# Redesigning an antibody Fv against a UBA domain-containing protein

Target, a UBA domain-containing protein from Pentapetalae: MSRQTSPGSSGDPIADKYITSGLNRDAVPLAVANFGDNPTKVREFADHYTRLRDMGFSSNAVGEALLMFDNDTEKALAYLLNNSS

Starting antibody Fv: VH: EVQLQESGPSLVKPSQTLSLTCSVTGDSVTSNLWSWIRKFPGNKLEYMGYINIKGDASYHPSLKSRISITRDTSKNQHYLQLSSVTTEDTATYYCANARYFYWGEGTLVTVSA VL: DIVLTQSPATLSVTPGDSVSLSCRASQSVSKFLHWYQQKSHESPRLLIKYTSTLLSGIPSRFSGSGSGTDFTLSINSVETEDFGMYFCQQDLRIISTFGGGTKLEIK

Predicted complex (target, then binder):
């Protein structure tokens, strides 16, 4: 049925590179959009994102908090705890 | 401020289920991550698992078949159950708060016939 | 599992000496490496979180450094209350692993 070439799930070859390497697929597009093709910053953001997701916060809340606080995981966590309950 | 206190039997027989309670004061059991960690004779530490803010538990793979971590929000407690224990499960068991890195006082559990 | 290897296993020193304790990870743990002190019959006490952040109330003679796989806890001018066990912990994915410990003892 669908024969045409589609963009990858992210639509961005840079983001697809990081997702294929094993980084969180919800985190990578946000990280690339905000930090560019910077392996250190993208991996750090994805690590922070995954940890906060494992703690039980929603995908949207985690992304928003990390970006709000410039990838400061401790400030993002404090914000999430104060605004999640 | 935040206090964690482990309670349960100090002696358990092989093949039984070890059941421990962590009582939390000064914080809500639903507002943090709550962990169980044990220290074996010889000072080796093993992280057993945690329960997250949604009540979902995650476990160390080596324990996955015989461990359960749960909570009771009305009592502000969380619990460890470890089934089919052997003498190799003899250890001091701690509950801990993963965000603030607080640990309870620990409770020695001996598994012996 | 991410294996943390602490060295040396035992470090015998005189008060006033400066020491460094090593923790090496089998793979990168980013900055998610923490240092605890545990004295006999006590619960572990957090000294350093996230590689280098000193906890409030911990003496400034303690410091942490490192990156990725190689981490160091430094104690500048050891005091008598510093003797005990020291553990590193990584929690990159929350399910943690710990090092085997370094015993700091009086010479």
């Amino acid at each position: 049925m669908s024969r045409q070439t589609s963009p990858g799930s992210s639509g961005d070859p840079i983001a697809d590179k990081y997702i294929t390497s094993g980084l969180n697929r919800d985190a990578v597009p946000l990280a690339v959009a905000n930090f560019g093709d910077n392996p250190t910053k993208v991996r750090e953001f994805a690590d922070h994102y995954t940890r906060l997701r494992d703690m039980g916060f929603s995908s949207n809340a985690v992304g928003e908090a990390l970006l709000m606080f410039d990838n400061d995981t401790e400030k993002a966590l404090a914000y999430l705890l104060n605004n999640s309950s | 401020e935040v206090q964690l206190q482990e309670s349960g039997p100090s002696l358990v027989k092989p093949s039984q289920t070890l059941s421990l309670t962590c009582s939390v004061t000064g914080d809500s059991v639903t507002s943090n991550l709550w962990s169980w960690i044990r220290k074996f004779p010889g000072n080796k530490l093993e992280y057993m698992g945690y329960i997250n803010i949604k009540g979902d538990a995650s476990y160390h793979p080596s324990l996955k078949s015989r461990i359960s971590i749960t909570r009771d929000t009305s009592k502000n407690q969380h619990y460890l159950q470890l089934s089919s224990v052997t003498t190799e499960d003899t250890a001091t068991y701690y509950c801990a708060n993963a965000r603030y890195f607080y640990w309870g006082e620990g409770t020695l559990v001996t598994v012996s016939a | 599992d991410i294996v943390l290897t602490q060295s040396p296993a035992t470090l015998s020193v005189t008060p006033g000496d400066s020491v460094s304790l090593s923790c090496r990870a089998s793979q990168s743990v980013s900055k998610f490496l923490h240092w605890y002190q545990q004295k006999s019959h006590e619960s572990p006490r957090l000294l350093i979180k996230y590689t280098s952040t000193l906890l409030s109330g911990i003496p400034s003679r303690f410091s942490g450094s490192g990156s990725g796989t190689d981490f160091t806890l430094s104690i500048n001018s050891v005091e008598t209350e510093d003797f005990g066990m020291y553990f590193c912990q990584q929690d990159l994915r929350i399910i943690s692993t710990f090092g085997g410990g370094t015993k700091l003892e009086i010479k």

Antibody residues carry the prefix H: (heavy chain) or L: (light chain), target residues have none, and numbering is sequential along each chain. All structures and outcomes were computed, and none was checked by experiment.

The site was largely helical. In the starting model, the light chain covered its polar side: L:D91, L:R93 and L:K49 formed salt bridges with R51, D54 and E74, respectively, while L:F32 rested against H48 and R51. The heavy chain faced the hydrophobic residues M55, F57, L77 and L81. This Fv was the first running best, and replacements were carried forward only when a design overtook the running best.

## Design 1

H:A98L with L:D91I came out far behind in the prediction. H:A98 had made no lasting contact, but L:D91 had held R51 through a salt bridge and a backbone hydrogen bond. Isoleucine cannot pair with a positive charge, a plausible cause, although the variant could not be placed reliably.

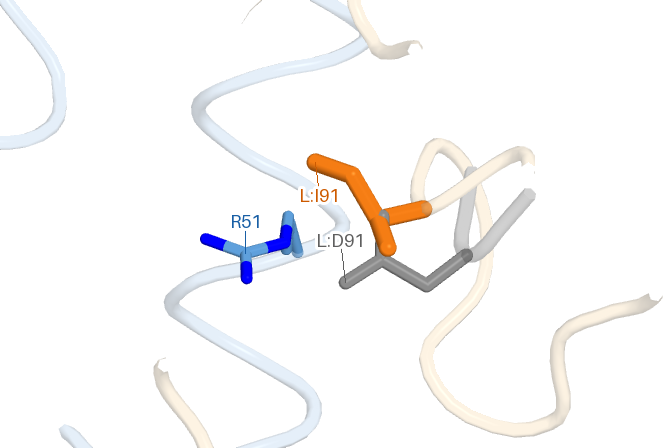
L:D91I is shown beside R51, with the old side chain gray, the new one orange and the target residue blue. Only one of the repeated predictions is pictured each time, with dashes for its possible hydrogen bonds; only those that persist from model to model count as bonds in the text.

## Design 2

Combining H:L33F, H:R99Q and L:L92F gave weaker predicted binding. The phenylalanines kept their predecessors' contacts with M55 and D47, but the shorter H:Q99 lost L77 while retaining L81. L:R93 also lost its contact with T50 and its salt bridge to D54, so the cost may have extended beyond the replaced positions.

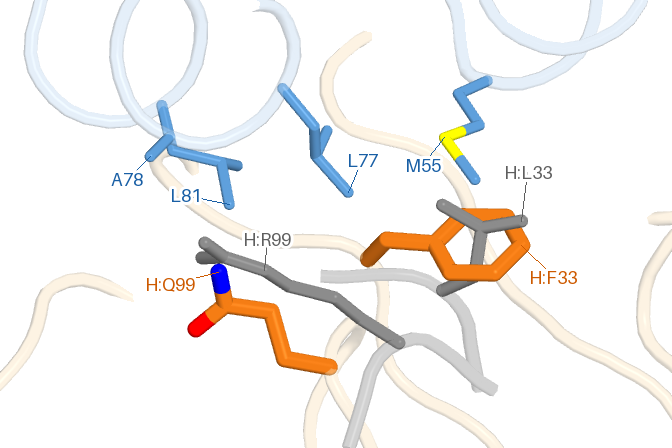
H:R99Q and H:L33F are shown with M55, L77, A78 and L81.

## Design 3

H:I53N with L:L92F came out ahead in the prediction and became the running best. In CDR-H2, H:I53 had touched G56 and F57 and shared a backbone hydrogen bond with M55. Asparagine, with its polar amide, instead hydrogen-bonded to S84 and the L81 backbone. In CDR-L3, the larger L:F92 reached R51 as well as D47.

Elsewhere, H:L33 gained L81 and L:S30 hydrogen-bonded to D47, while H:N52 and H:K54 released the stretch from D54 to G56. Either replacement could have driven the gain.

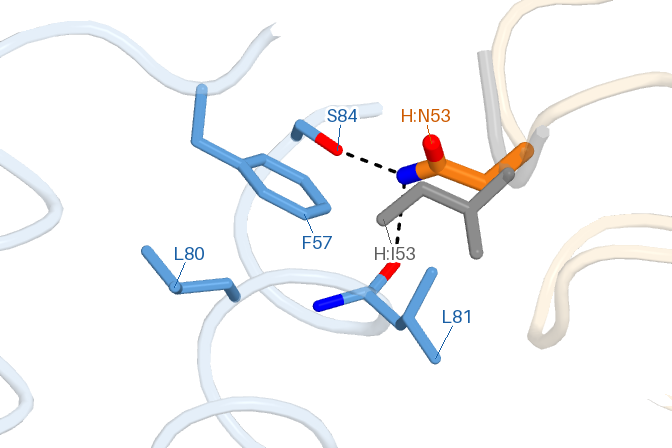
H:I53N is shown with F57, L80, L81 and S84, the old binder overlaid on the new pose.

## Design 4

The design carrying H:F101K and L:I94F was predicted to bind more weakly. Lysine gave up a faint contact with E74. L:F94 preserved the backbone hydrogen bond to D54 but lost isoleucine's packing against D54 and M55, suggesting that the ring fitted poorly. Gains elsewhere, including a salt bridge from H:R99 to E74, did not compensate.

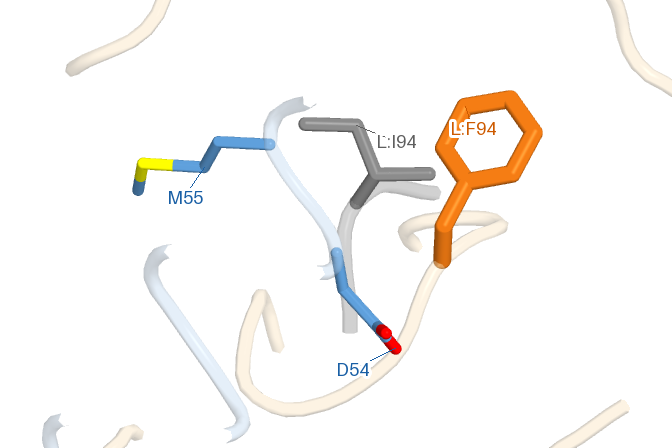
L:I94F is shown beside D54 and M55.

## Design 5

Together, H:S31Y, L:F32L and L:I94Y fell far behind in the prediction, with no dependable pose. H:S31 had only grazed L81 and N82, whereas L:F32 had spanned H48, R51 and T73. Losing that ring, or crowding D54 and M55 with L:Y94, may have been responsible.

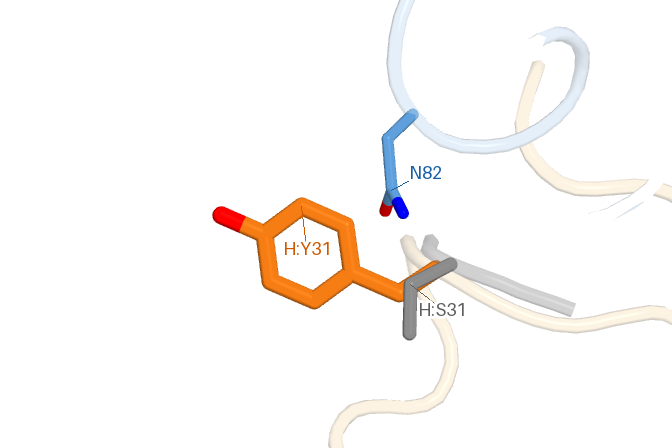
H:S31Y is shown near N82, overlaid on the earlier pose.

## Design 6

Predicted binding was much weaker with H:L33A and L:F32L, and the complex could not be modelled with confidence. Both side chains shrank, probably removing packing at two places: M55 and L81 under CDR-H1, and H48, R51 and T73 under CDR-L1.

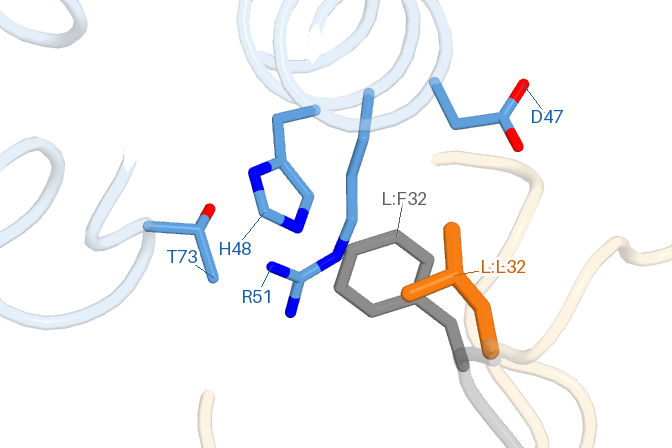
L:F32L is overlaid on the earlier pose beside D47, H48, R51 and T73.

## Design 7

L:F32W, L:D91S and L:R93P put this design far behind in the prediction. Its placement was uncertain, so the causes could only be inferred. Serine removed the charge facing R51, tryptophan enlarged the ring beside it, and proline may have distorted CDR-L3 where L:R93 had brushed T50 and D54.

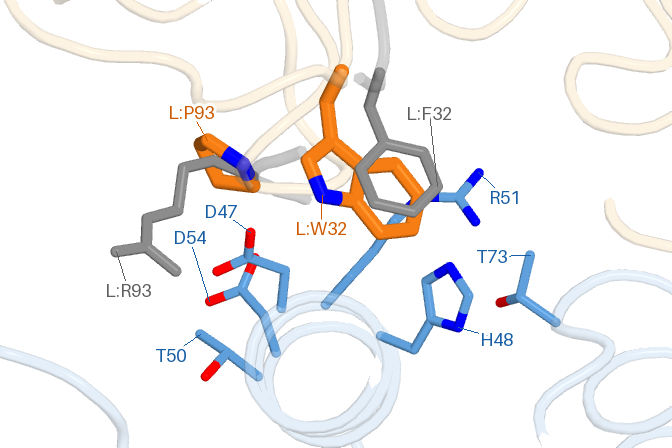
L:F32W and L:R93P are overlaid on the earlier pose near H48, T50, R51 and D54.

## Design 8

With H:L33Y and L:S30N, the Fv was predicted to bind much more weakly. Tyrosine kept L81 but lost M55, while asparagine still hydrogen-bonded to D47 but no longer packed against it. The pose shifted, and L:K31 lost its bonds to E44 and H48. The tyrosine hydroxyl may have been ill suited to the hydrophobic patch.

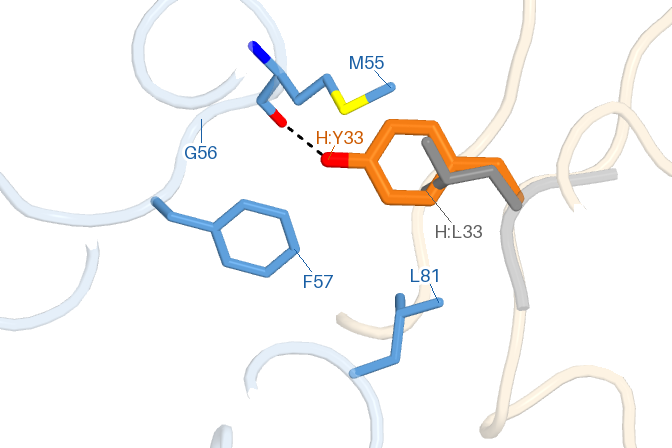
H:L33Y is shown with M55, G56, F57 and L81.

## Design 9

The prediction placed H:L33F, H:N53R and L:R93W far behind the running best. Arginine replaced the short amide that had bonded to L81 and S84, and the other replacements added aromatic bulk. Without a trustworthy pose, the contacts could not identify the cause.

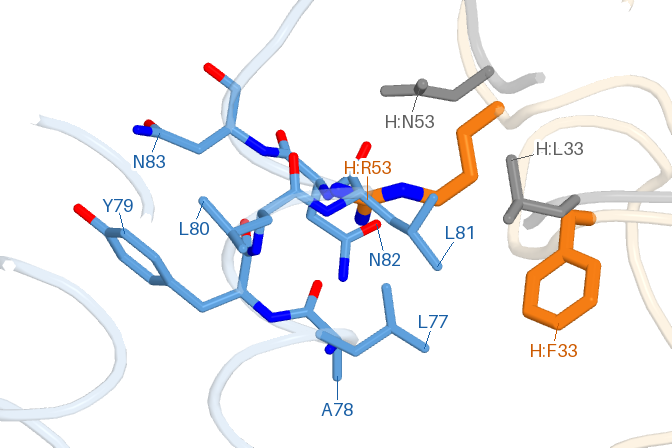
H:N53R and H:L33F are overlaid on the earlier pose beside target residues L77 to N83.

## Design 10

H:A98L with L:I94A was predicted to bind more tightly, and both were carried forward. H:L98, like the alanine before it, made no persistent target contact. L:A94 retained the backbone hydrogen bond to D54 and the packing against D54 and M55, so a methyl group sufficed there. H:R99 gained A78, but the contacts otherwise explained little of the improvement.

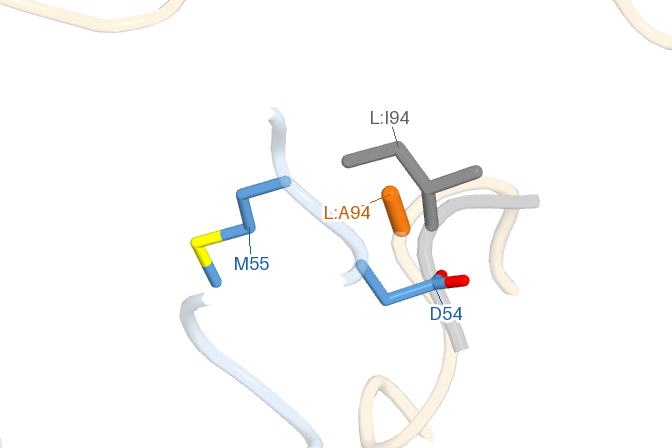
L:I94A is shown beside D54 and M55.

## Design 11

Pairing L:F32V with L:F92W left the design far behind in the prediction, without a convincing pose. Both phenylalanines had touched R51, with L:F92 also covering D47 and T50. Valine was perhaps too short for its place, or tryptophan too large.

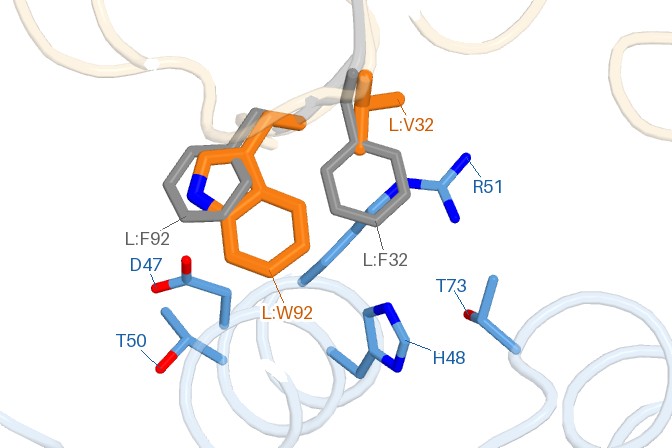
L:F92W and L:F32V are overlaid on the earlier pose with D47, H48, T50, R51 and T73.

## Design 12

H:S58A, H:R99Q and L:D91I greatly weakened predicted binding. Neither residue at H:58 engaged the target steadily, and H:Q99 traded A78 and L81 for L77. L:I91 lay against R51 and kept the backbone hydrogen bond but lost the salt bridge, suggesting that hydrophobic contact was a poor substitute for charge pairing.

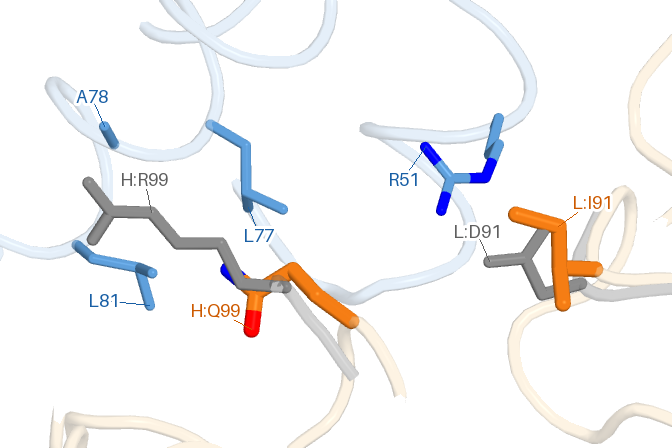
H:R99Q and L:D91I are shown with R51, L77, A78 and L81.

## Design 13

The Fv bearing H:L33D and L:D91M came out far behind in the prediction. No reliable complex emerged, but the chemistry suggested two penalties: a carboxylate replaced the leucine touching hydrophobic L81, and neutral methionine replaced the charged partner of R51.

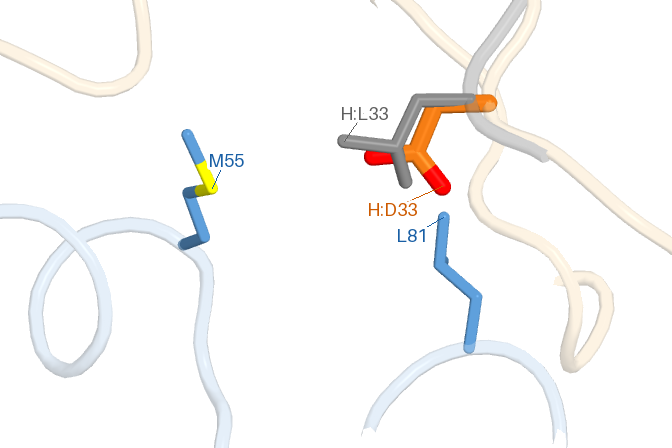
H:L33D is overlaid on the earlier pose beside M55 and L81.

## Design 14

H:S31Y with L:D91Y was predicted to bind far more weakly, and its position on the target was unresolved. Serine had barely reached L81 and N82, so it had little contact to lose. Tyrosine could have crowded either site, and at L:91 it also removed the charge facing R51.

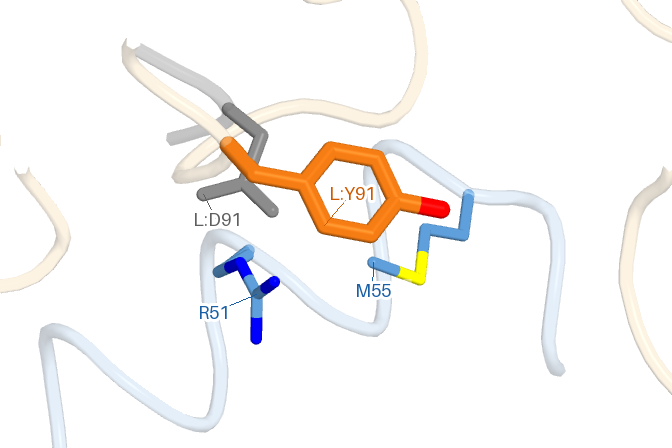
L:D91Y is overlaid on the earlier pose near R51 and M55.

## Design 15

L:Y50F and L:F92L together trailed by a wide margin in the prediction. Lacking the hydroxyl, L:F50 in CDR-L2 still touched E74 but could not hydrogen-bond to it. L:L92 only skimmed D47 and R51 and lost T50. Even conservative replacements thus removed specific interactions, and either loss could have mattered.

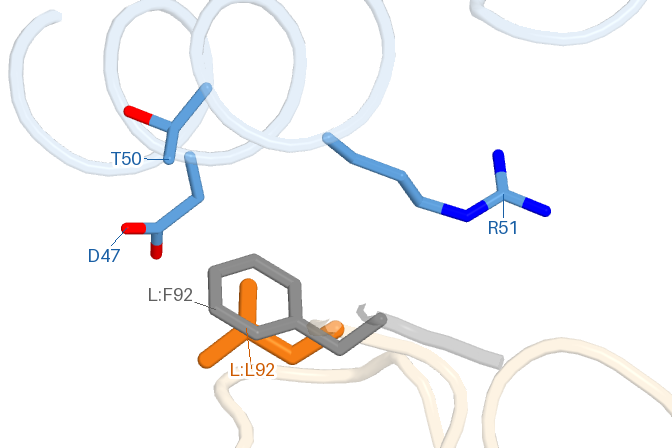
L:F92L is shown with D47, T50 and R51.

## Design 16

H:L33F, H:R99Q and H:Y100F gave tighter predicted binding and a new running best. H:F33 added M55 and F57 to the existing L81 contact. In CDR-H3, H:Q99 met M55 and L77 instead of A78 and L81, while H:F100 settled against L77, A78 and L81, where tyrosine had made no stable contact. H:N53 lost its hydrogen bond to the L81 backbone.

Fuller coverage of the hydrophobic patch probably outweighed that loss. H:L33F and H:R99Q had been part of a setback in design 2, so their value may have depended on H:F100 or on the other replacements adopted since.

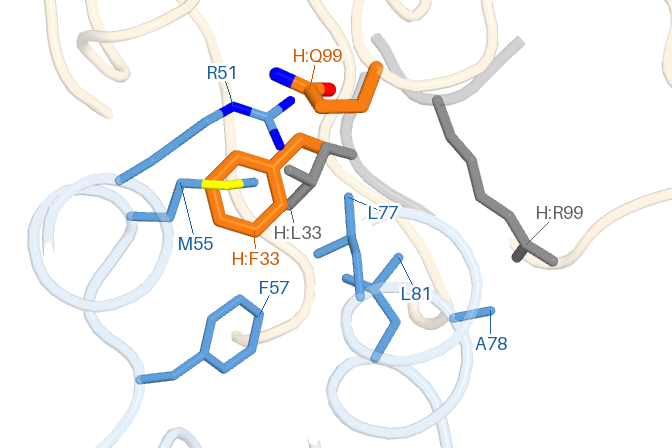
H:R99Q and H:L33F are shown with R51, M55, F57, L77, A78 and L81.

## Design 17

Adding H:S31N and L:F32D sent the design far behind in the prediction, with no secure placement. H:S31 had been peripheral, whereas L:F32 had lain across H48, R51 and T73. Although aspartate might attract R51, it presumably could not replace that broad surface.

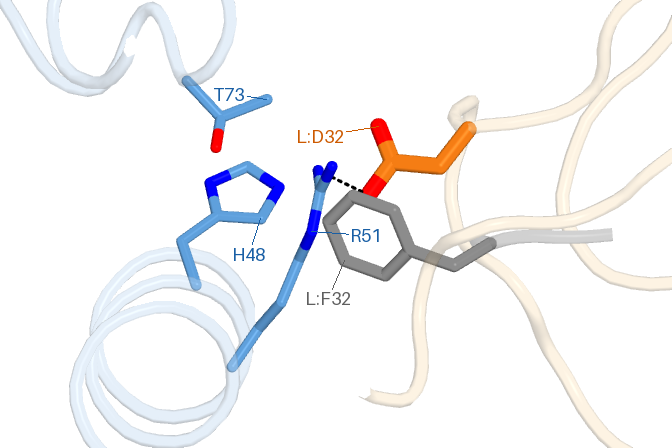
L:F32D is overlaid on the earlier pose with H48, R51 and T73.

## Design 18

Much weaker binding was predicted for H:F100V, L:F32L and L:D91N. Valine lost L77, A78 and L81, and leucine kept R51 but lost H48 and T73. Asparagine, similar to aspartate in shape but neutral, retained the backbone hydrogen bond to R51 without the salt bridge. New contacts from H:N32 to L81 and from L:Y50 to T73 did not make up the difference.

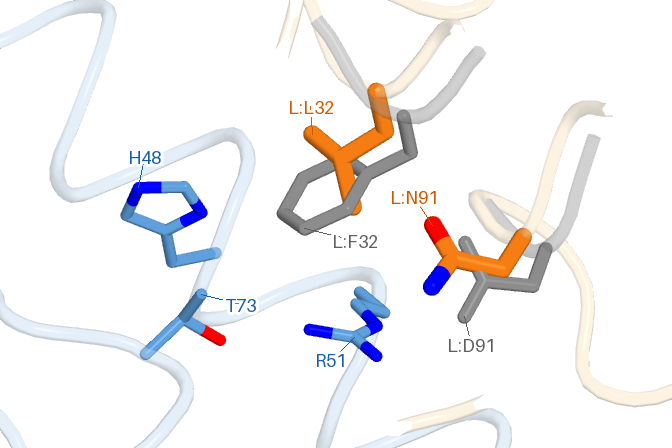
L:F32L and L:D91N are shown with H48, R51 and T73.

## The final design and what the target wants

The overall best was design 16: VH: EVQLQESGPSLVKPSQTLSLTCSVTGDSVTSNFWSWIRKFPGNKLEYMGYINNKGDASYHPSLKSRISITRDTSKNQHYLQLSSVTTEDTATYYCANLQFFYWGEGTLVTVSA VL: DIVLTQSPATLSVTPGDSVSLSCRASQSVSKFLHWYQQKSHESPRLLIKYTSTLLSGIPSRFSGSGSGTDFTLSINSVETEDFGMYFCQQDFRAISTFGGGTKLEIK

It carried H:I53N and L:L92F from design 3, H:A98L and L:I94A from design 10, and its own H:L33F, H:R99Q and H:Y100F. Its interface was modelled with confidence, and it came out far ahead of the starting Fv in the prediction.

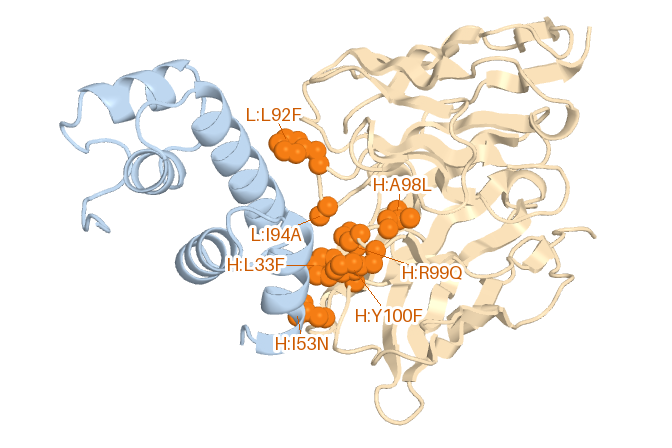
The final complex is shown with the target pale blue, the binder pale orange and side chains that differ from the start as orange spheres.

Because replacements always came in groups, the preferences at single positions remained inferences. On the polar side, the predictions favored surrounding R51 with aspartate at L:91 and phenylalanines at L:32 and L:92. Every design that replaced L:D91 or L:F32 fell far behind. Around this core, L:S30 hydrogen-bonded to D47, L:R93 paired with D54, and the charge of L:K49 and hydroxyl of L:Y50 held E74. A small residue sufficed at L:94, beside D54 and M55.

On the hydrophobic side, the predictions favored phenylalanines at H:33 and H:100 to cover M55, F57, L77, A78 and L81, accompanied by the neutral amides H:N53 and H:Q99. They disfavored designs with a neutral residue at L:91, an aromatic ring at L:94, or alanine, aspartate or tyrosine at H:33, as well as those that shrank or enlarged the phenylalanines beside R51.